# Side-chain swaps in a minibinder for a DNA repair methyltransferase

Our target was methylated-DNA--protein-cysteine methyltransferase from Gammaproteobacteria.

Target sequence: MSEAAQQFYAVIQGIPEGRLCSYGDIARLAGLPGQARRVGKLLSQTPSDTKLPWFRVINAQGKISFPIGSDGYQRQLDALIQEGSADVSGKIYWRQRRWP

Starting minibinder: SDEDLAAVSAELFRIAEREFPGFSRIMSREEADDAFAIEQSIFADEVARGGDPRELVEEWVAENREFIQEVIDEARKARQ

Computed backbone of the complex, before any changes:
């Protein structure tokens, strides 16, 4: 695992329950601003059974990246609903929960 | 925007077929959009700020051939 990947992993692992970050937020917090693409690559290649709280990371517009109706969308939405970061209608409380 | 995301999705599907012949027989557009959702979302944000969807996707495909091949291999296995 590269140094950058370790730094991204550490930042993602540190997102508190009920809080959210964008891919760009992760890069900035890791000291590697402008590297949202690398964060995206890390997350897209991370197994779904990981202990990493991948579901707390969304896009810069405050939305889940997966298409509505896809398995990826529902898995992430369900996790966010369980933490109180989204409701059943799919509304994500981005402004209220963006971390830090 | 939805338009920027659609442009990125279209370019990814087109370039993936070019670079991995037979891609579209293994993966529908919807399956590809799900598999590469994170990347497409990030590129759509960059397109909104003036980026060129073709260039972004071309560069990404060139840098991520092994990952894309793994996605294709998993999709092929699922069809068997």
């Amino acid at each position: 695992m590269s140094e950058a990947a370790q730094q991204f992993y550490a930042v993602i692992q540190g997102i508190p329950e009920g809080r959210l970050c964008s891919y760009g937020d992760i890069a900035r917090l890791a000291g590697l601003p402008g590297q949202a693409r690398r964060v995206g690559k890390l997350l897209s290649q991370t197994p779904s059974d990981t202990k990493l709280p991948w579901f707390r990371v969304i896009n810069a517009q405050g939305k889940i990246s997966f298409p509505i109706g896809s398995d990826g969308y529902q898995r992430q939405l369900d996790a966010l609903i369980q933490e109180g970061s989204a409701d059943v209608s799919g509304k994500i409380y981005w402004r209220q929960r963006r971390w830090p | 925007s939805d338009e920027d995301l659609a442009a990125v999705s279209a370019e990814l599907f087109r370039i993936a077929e070019r670079e991995f012949p037979g891609f579209s027989r293994i993966m529908s557009r919807e399956e590809a959009d799900d598999a590469f959702a994170i990347e497409q979302s990030i590129f759509a944000d960059e397109v909104a700020r003036g980026g060129d969807p073709r260039e972004l996707v071309e560069e990404w495909v060139a840098e991520n051939r092994e990952f894309i091949q793994e996605v294709i291999d998993e999709a092929r296995k699922a069809r068997q």

Every structure here was computed, and every verdict came from a predicted score for the interface, with no affinity measured.

## 1. Ile38→Glu

We began with the binder swap Ile38→Glu, which the model rated far less likely to bind. Ile38, on binder helix 2, had nestled among the target's Tyr23, Gly40, Leu43, Ser44 and Phe66, whereas the mutant had no reliable placement. That largely nonpolar patch probably suited isoleucine's shape and greasiness, and offered little to a buried charge. The starting design remained the parent sequence, our best so far.

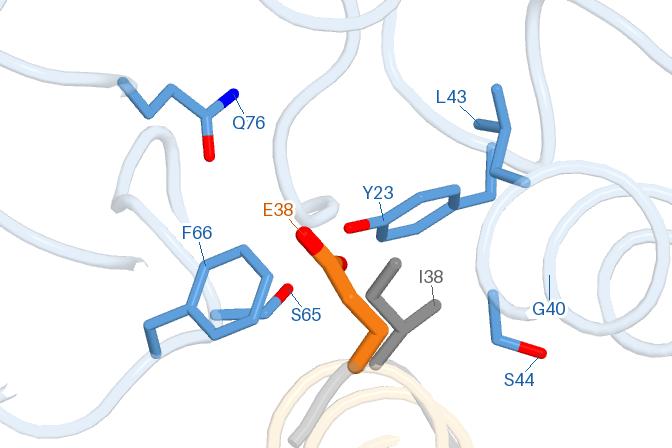
Ile38→Glu overlaid on the parent pose, with the old side chain gray, the new one orange and target residues, including Tyr23, Leu43 and Phe66, blue. Dashes in these pictures mark polar contacts in a single prediction; only those that persist from model to model count as bonds in the text.

## 2. Ile42→Phe

One helical turn along, Ile42→Phe was inferior by the score. The binder's isoleucine had rested against target Tyr23 and Arg37, and with phenylalanine the model could not settle on a pose. Both side chains are hydrophobic, so the ring's bulk or flatness was the likelier problem.

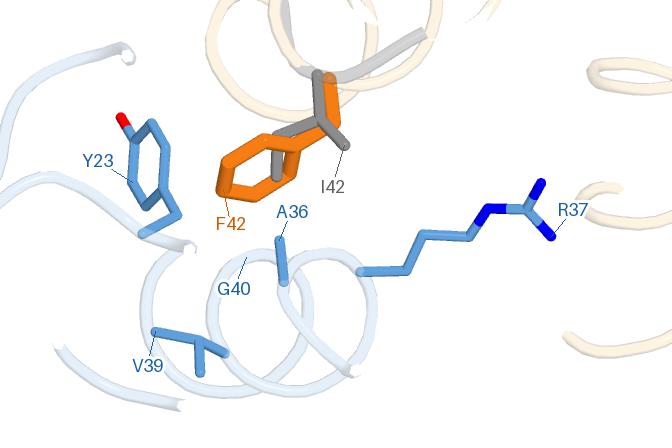
Ile42→Phe superimposed on the parent pose beside target Tyr23, Ala36 and Arg37.

## 3. Ile42→Tyr

Ile42→Tyr made the binder less likely to bind, by the model. Isoleucine's packing against target Tyr23 and Arg37 again gave way to an uncertain pose. Tyrosine offered a hydroxyl for hydrogen bonding, but its ring presumably fitted poorly too.

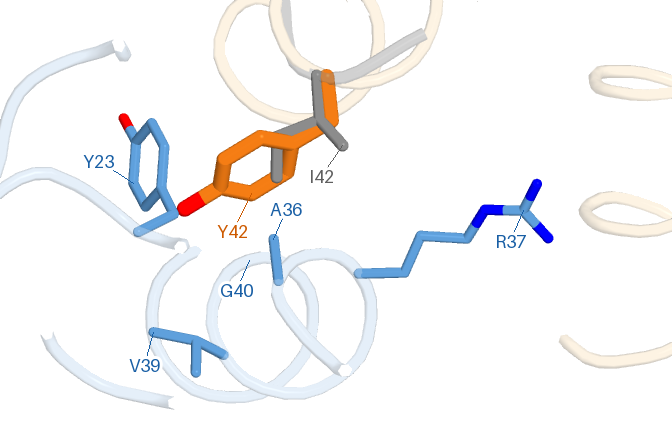
Ile42→Tyr overlaid on the parent pose near target Tyr23, Ala36 and Arg37.

## 4. Ile38→Asn

By the score, Ile38→Asn was far inferior to the parent sequence. No dependable arrangement replaced isoleucine's contacts around target Tyr23, Leu43 and Phe66. Because asparagine is neutral, this suggested that losing a well-fitted hydrocarbon was costly even without adding a charge.

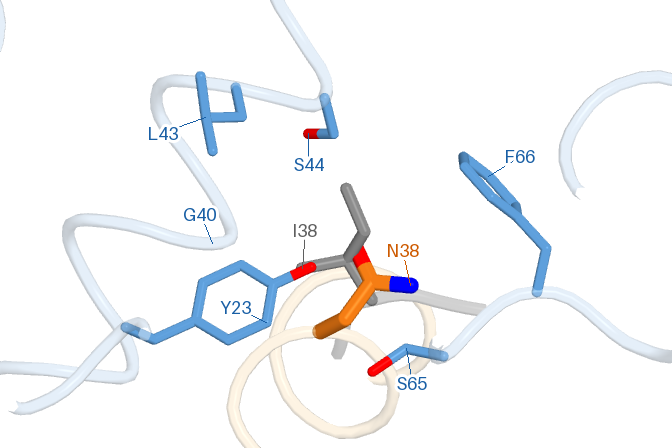
Ile38→Asn among target Tyr23, Gly40, Leu43 and Phe66.

## 5. Glu59→Arg

On binder helix 3, Glu59→Arg gave a mutant that the model judged less likely to bind. Glu59 had formed a salt bridge with target Arg37, and the mutant could not be placed with confidence. Reversing the charge probably turned an attraction into a repulsion.

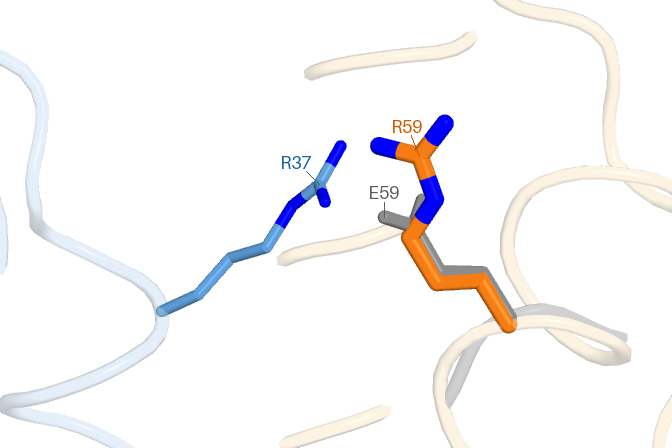
Glu59→Arg superimposed on the parent pose beside target Arg37.

## 6. Glu39→Gln

Back on helix 2, Glu39→Gln proved far superior by the score. Glu39 had hydrogen-bonded to target Ser44, while glutamine only brushed the target's Arg37, Gly40 and Lys41. Nearby, binder Ile42 gained packing against target Ala36.

Why should giving up a hydrogen bond have helped? A neutral amide may have been cheaper to withdraw from water than a carboxylate, although the contacts alone did not explain so large a gain. This mutant became the parent sequence.

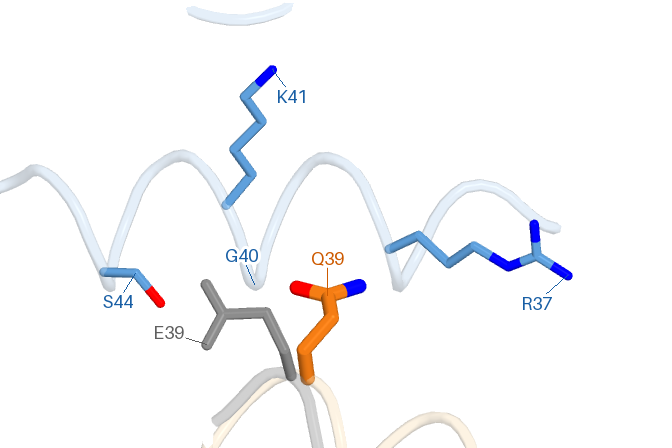
Glu39→Gln with target Arg37, Gly40, Lys41 and Ser44.

## 7. Ser41→Asn

The swap Ser41→Asn scored as inferior to the new parent sequence. On helix 2, serine had hydrogen-bonded to target Asn59 and Ser65. Asparagine still bonded to Asn59 and reached the backbone of Ser65, but the pose shifted and binder Asn64 lost its hydrogen bond to target Lys41. Making room for a larger side chain apparently had a cost elsewhere.

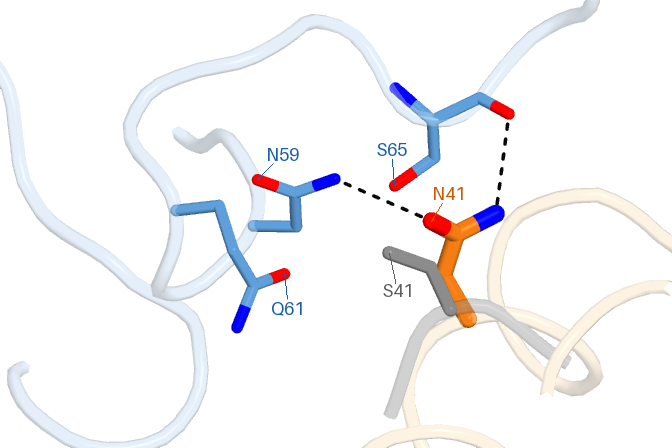
Ser41→Asn beside target Asn59, Gln61 and Ser65.

## 8. Ile38→Tyr

With Ile38→Tyr, predicted binding became far less likely. Isoleucine had packed against target Tyr23, Gly40, Leu43 and Phe66. Tyrosine lost Leu43 and added Ser44 and Ser65, with the binder in a different pose. The ring thus found neighbours, but perhaps only by displacing the helix from a better position.

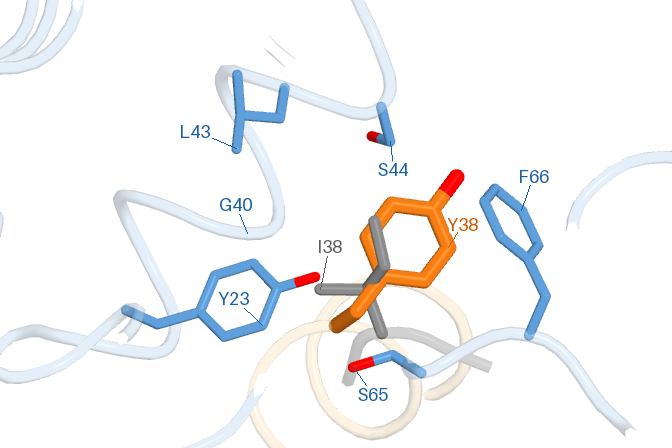
Ile38→Tyr among target Tyr23, Leu43, Ser65 and Phe66.

## 9. Ile38→Phe

The Ile38→Phe mutant came out far inferior by the score. Where isoleucine had fitted against the target patch around Tyr23 and Phe66, phenylalanine yielded no trustworthy pose. Hydrophobicity alone seemed insufficient here without the appropriate size and shape.

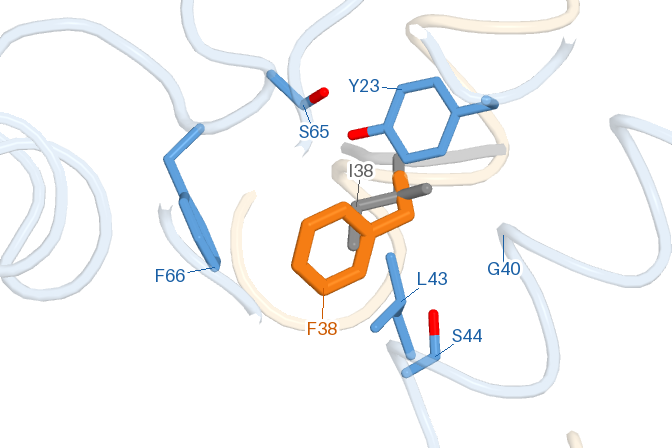
Ile38→Phe with target Tyr23, Gly40, Leu43 and Phe66.

## 10. Asp45→Leu

Farther along helix 2, Asp45→Leu left the design far less likely to bind, according to the model. Aspartate had hydrogen-bonded to target Gln61. Leucine made no consistent contact, and the binder sat differently. The polar link, which leucine could not supply, may have helped orient the helix.

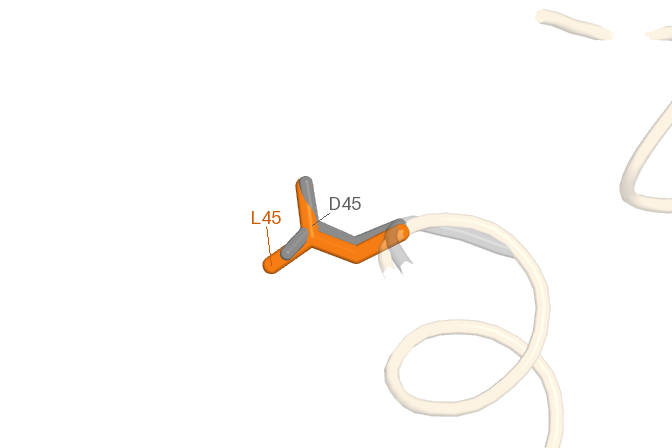
Asp45→Leu with the parent binder overlaid on the new pose and no target residue near enough to draw.

## 11. Ala37→Gln

For Ala37→Gln, the score was far inferior to that of the parent sequence. Alanine's methyl group, on helix 2, had lain against target Phe66, while the mutant's placement was unresolved. I took this as a sign of a close approach with little room for a long polar side chain.

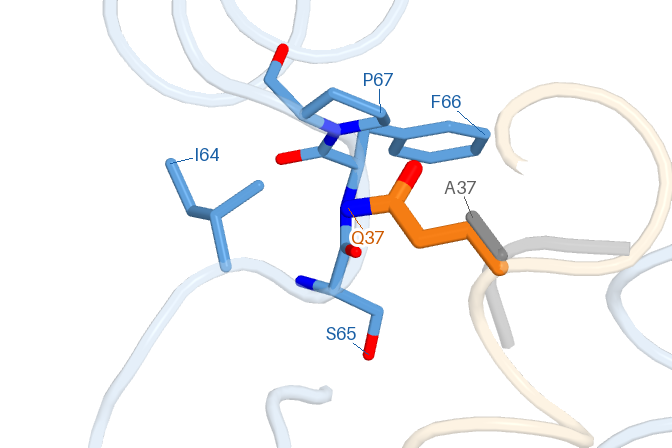
Ala37→Gln superimposed on the parent pose near target Ser65, Phe66 and Pro67.

## 12. Ser41→Gln

Next came Ser41→Gln, which was far less likely to bind, by the model. Serine's hydrogen bonds to target Asn59 and Ser65 gave way to a complex with no convincing geometry. Glutamine, like asparagine, can form such bonds, so excess length was the probable difficulty.

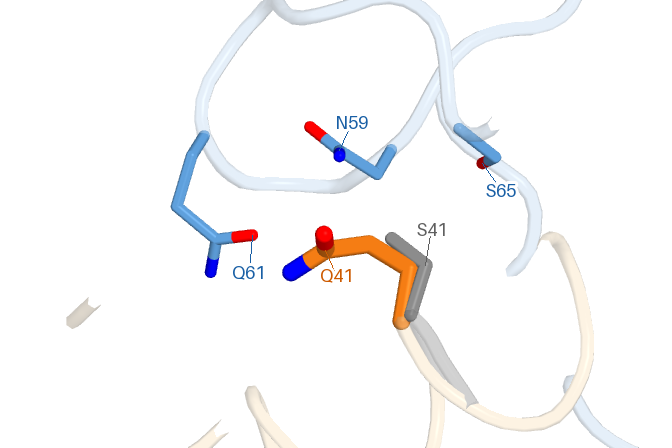
Ser41→Gln overlaid on the parent pose beside target Asn59, Gln61 and Ser65.

## 13. Asp34→Asn

Early in helix 2, Asp34→Asn produced a superior design by the score. Aspartate had hydrogen-bonded to target Ser70, whereas asparagine merely grazed Phe66, Pro67 and Ser70. No new bond accounted for the gain, though shedding a charge may have eased this edge's approach to the target. Asn34 joined Gln39 in the parent sequence.

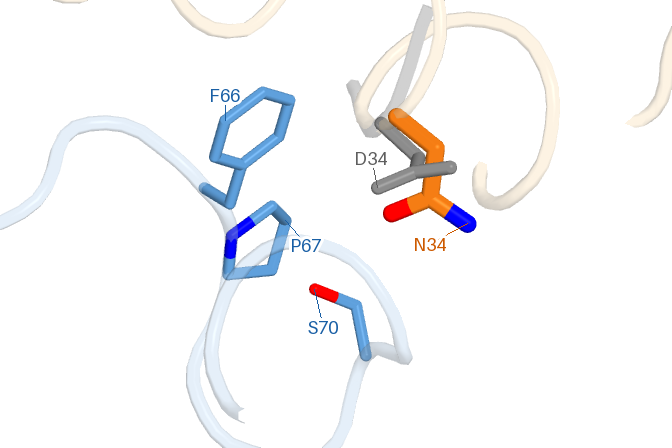
Asp34→Asn with target Phe66, Pro67 and Ser70.

## 14. Leu56→Val

The model rated Leu56→Val, on helix 3, more likely to bind. Both side chains made only glancing contact with target Arg37, and binder Ile38 lost its packing against target Leu43. The contacts therefore left this improvement unexplained. Val56 was carried forward in the parent sequence.

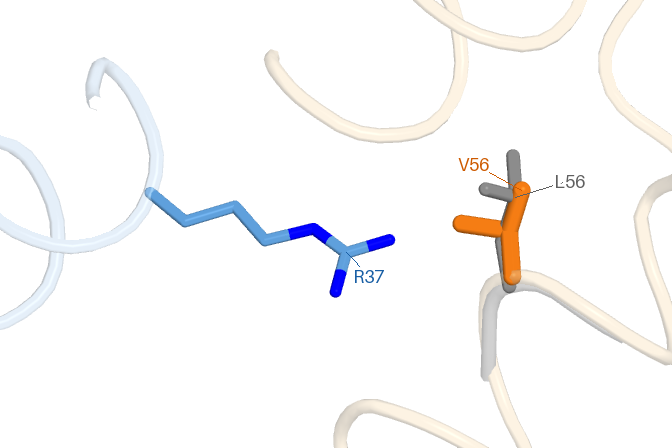
Leu56→Val near target Arg37.

## 15. Asn64→Ser

Also on helix 3, Asn64→Ser was far inferior by the score. Asparagine had both hydrogen-bonded to target Lys41 and leaned against it, while serine found no lasting partner.

The effects spread. Binder Gln39 lost a hydrogen bond it had by then formed with target Ser44, and binder Phe67 came away from target Lys41 and Ser44. Binder Glu30 also approached the similarly charged target Asp71. New packing of binder Asn34 against target Phe66, and of binder Ile38 against target Ser44, did not compensate. Serine was probably too short to hold this side of the interface in place.

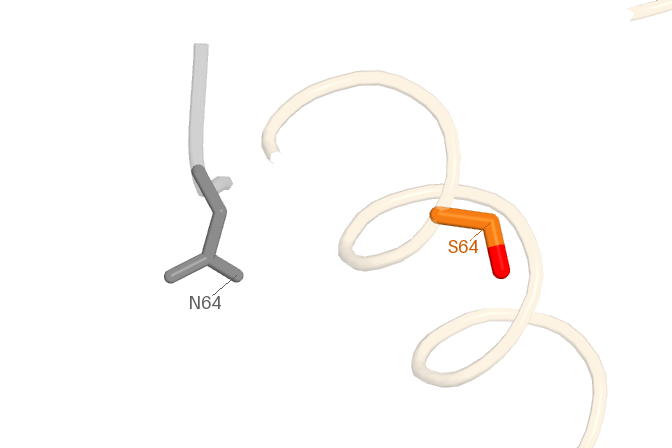
Asn64→Ser with the parent binder superimposed on the new pose and no target residue within drawing range.

## 16. Ile38→Asp

Ile38→Asp made binding far less likely in the model's estimate. Isoleucine had still rested against target Tyr23, Gly40 and Phe66, and the mutant lacked a reliable pose. A short, charged side chain presumably supplied neither the shape nor the nonpolar surface that suited this patch.

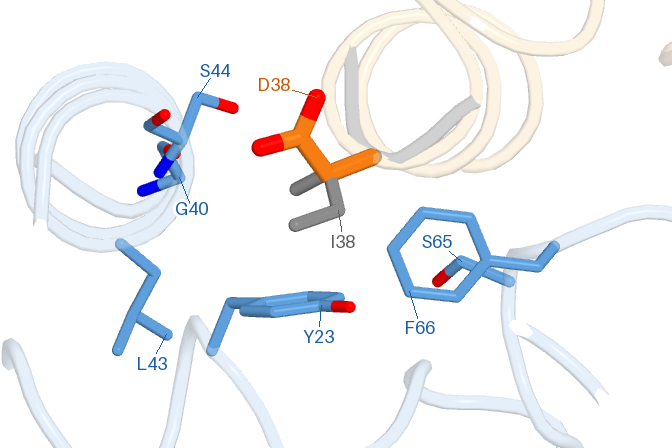
Ile38→Asp overlaid on the parent pose among target Tyr23, Gly40 and Phe66.

## What the predictions favored

The best design carried Asp34→Asn, Glu39→Gln and Leu56→Val. It was far superior to the start by the score, and its interface was predicted with confidence.

Final sequence: SDEDLAAVSAELFRIAEREFPGFSRIMSREEADNAFAIQQSIFADEVARGGDPREVVEEWVAENREFIQEVIDEARKARQ

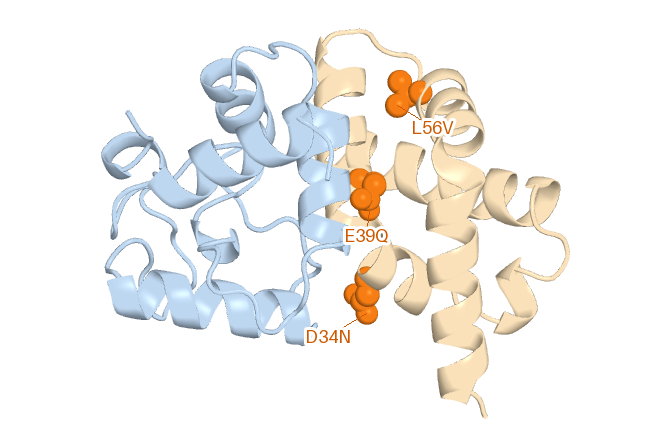
The final complex, with the target pale blue, the binder pale orange and the swapped side chains Asn34, Gln39 and Val56 as orange spheres.

So what did this target want? Along binder helix 2, the predictions favored compact aliphatic side chains: Ala37 against target Phe66, Ile38 against target Tyr23, Gly40 and Phe66, and Ile42 against target Tyr23, Ala36 and Arg37.

Around that core, they favored polar groups of suitable reach. Binder Ser41 bonded to target Asn59 and Ser65, binder Gln39 to target Ser44, and binder Asn64 to target Lys41. Target Arg37 formed salt bridges with binder Glu46 and Glu59, while binder Phe43 and Phe67 added packing, although of these four only Glu59 was varied. Amides outscored acids at binder positions 34 and 39, and valine outscored leucine at 56, for less certain reasons.

The predictions argued against rings at binder positions 38 and 42, polar or charged groups at 38, and longer side chains at 37 and 41. They also disfavored trading Asp45 for a hydrophobic residue, shortening Asn64, or facing the target's Arg37 with a positive charge.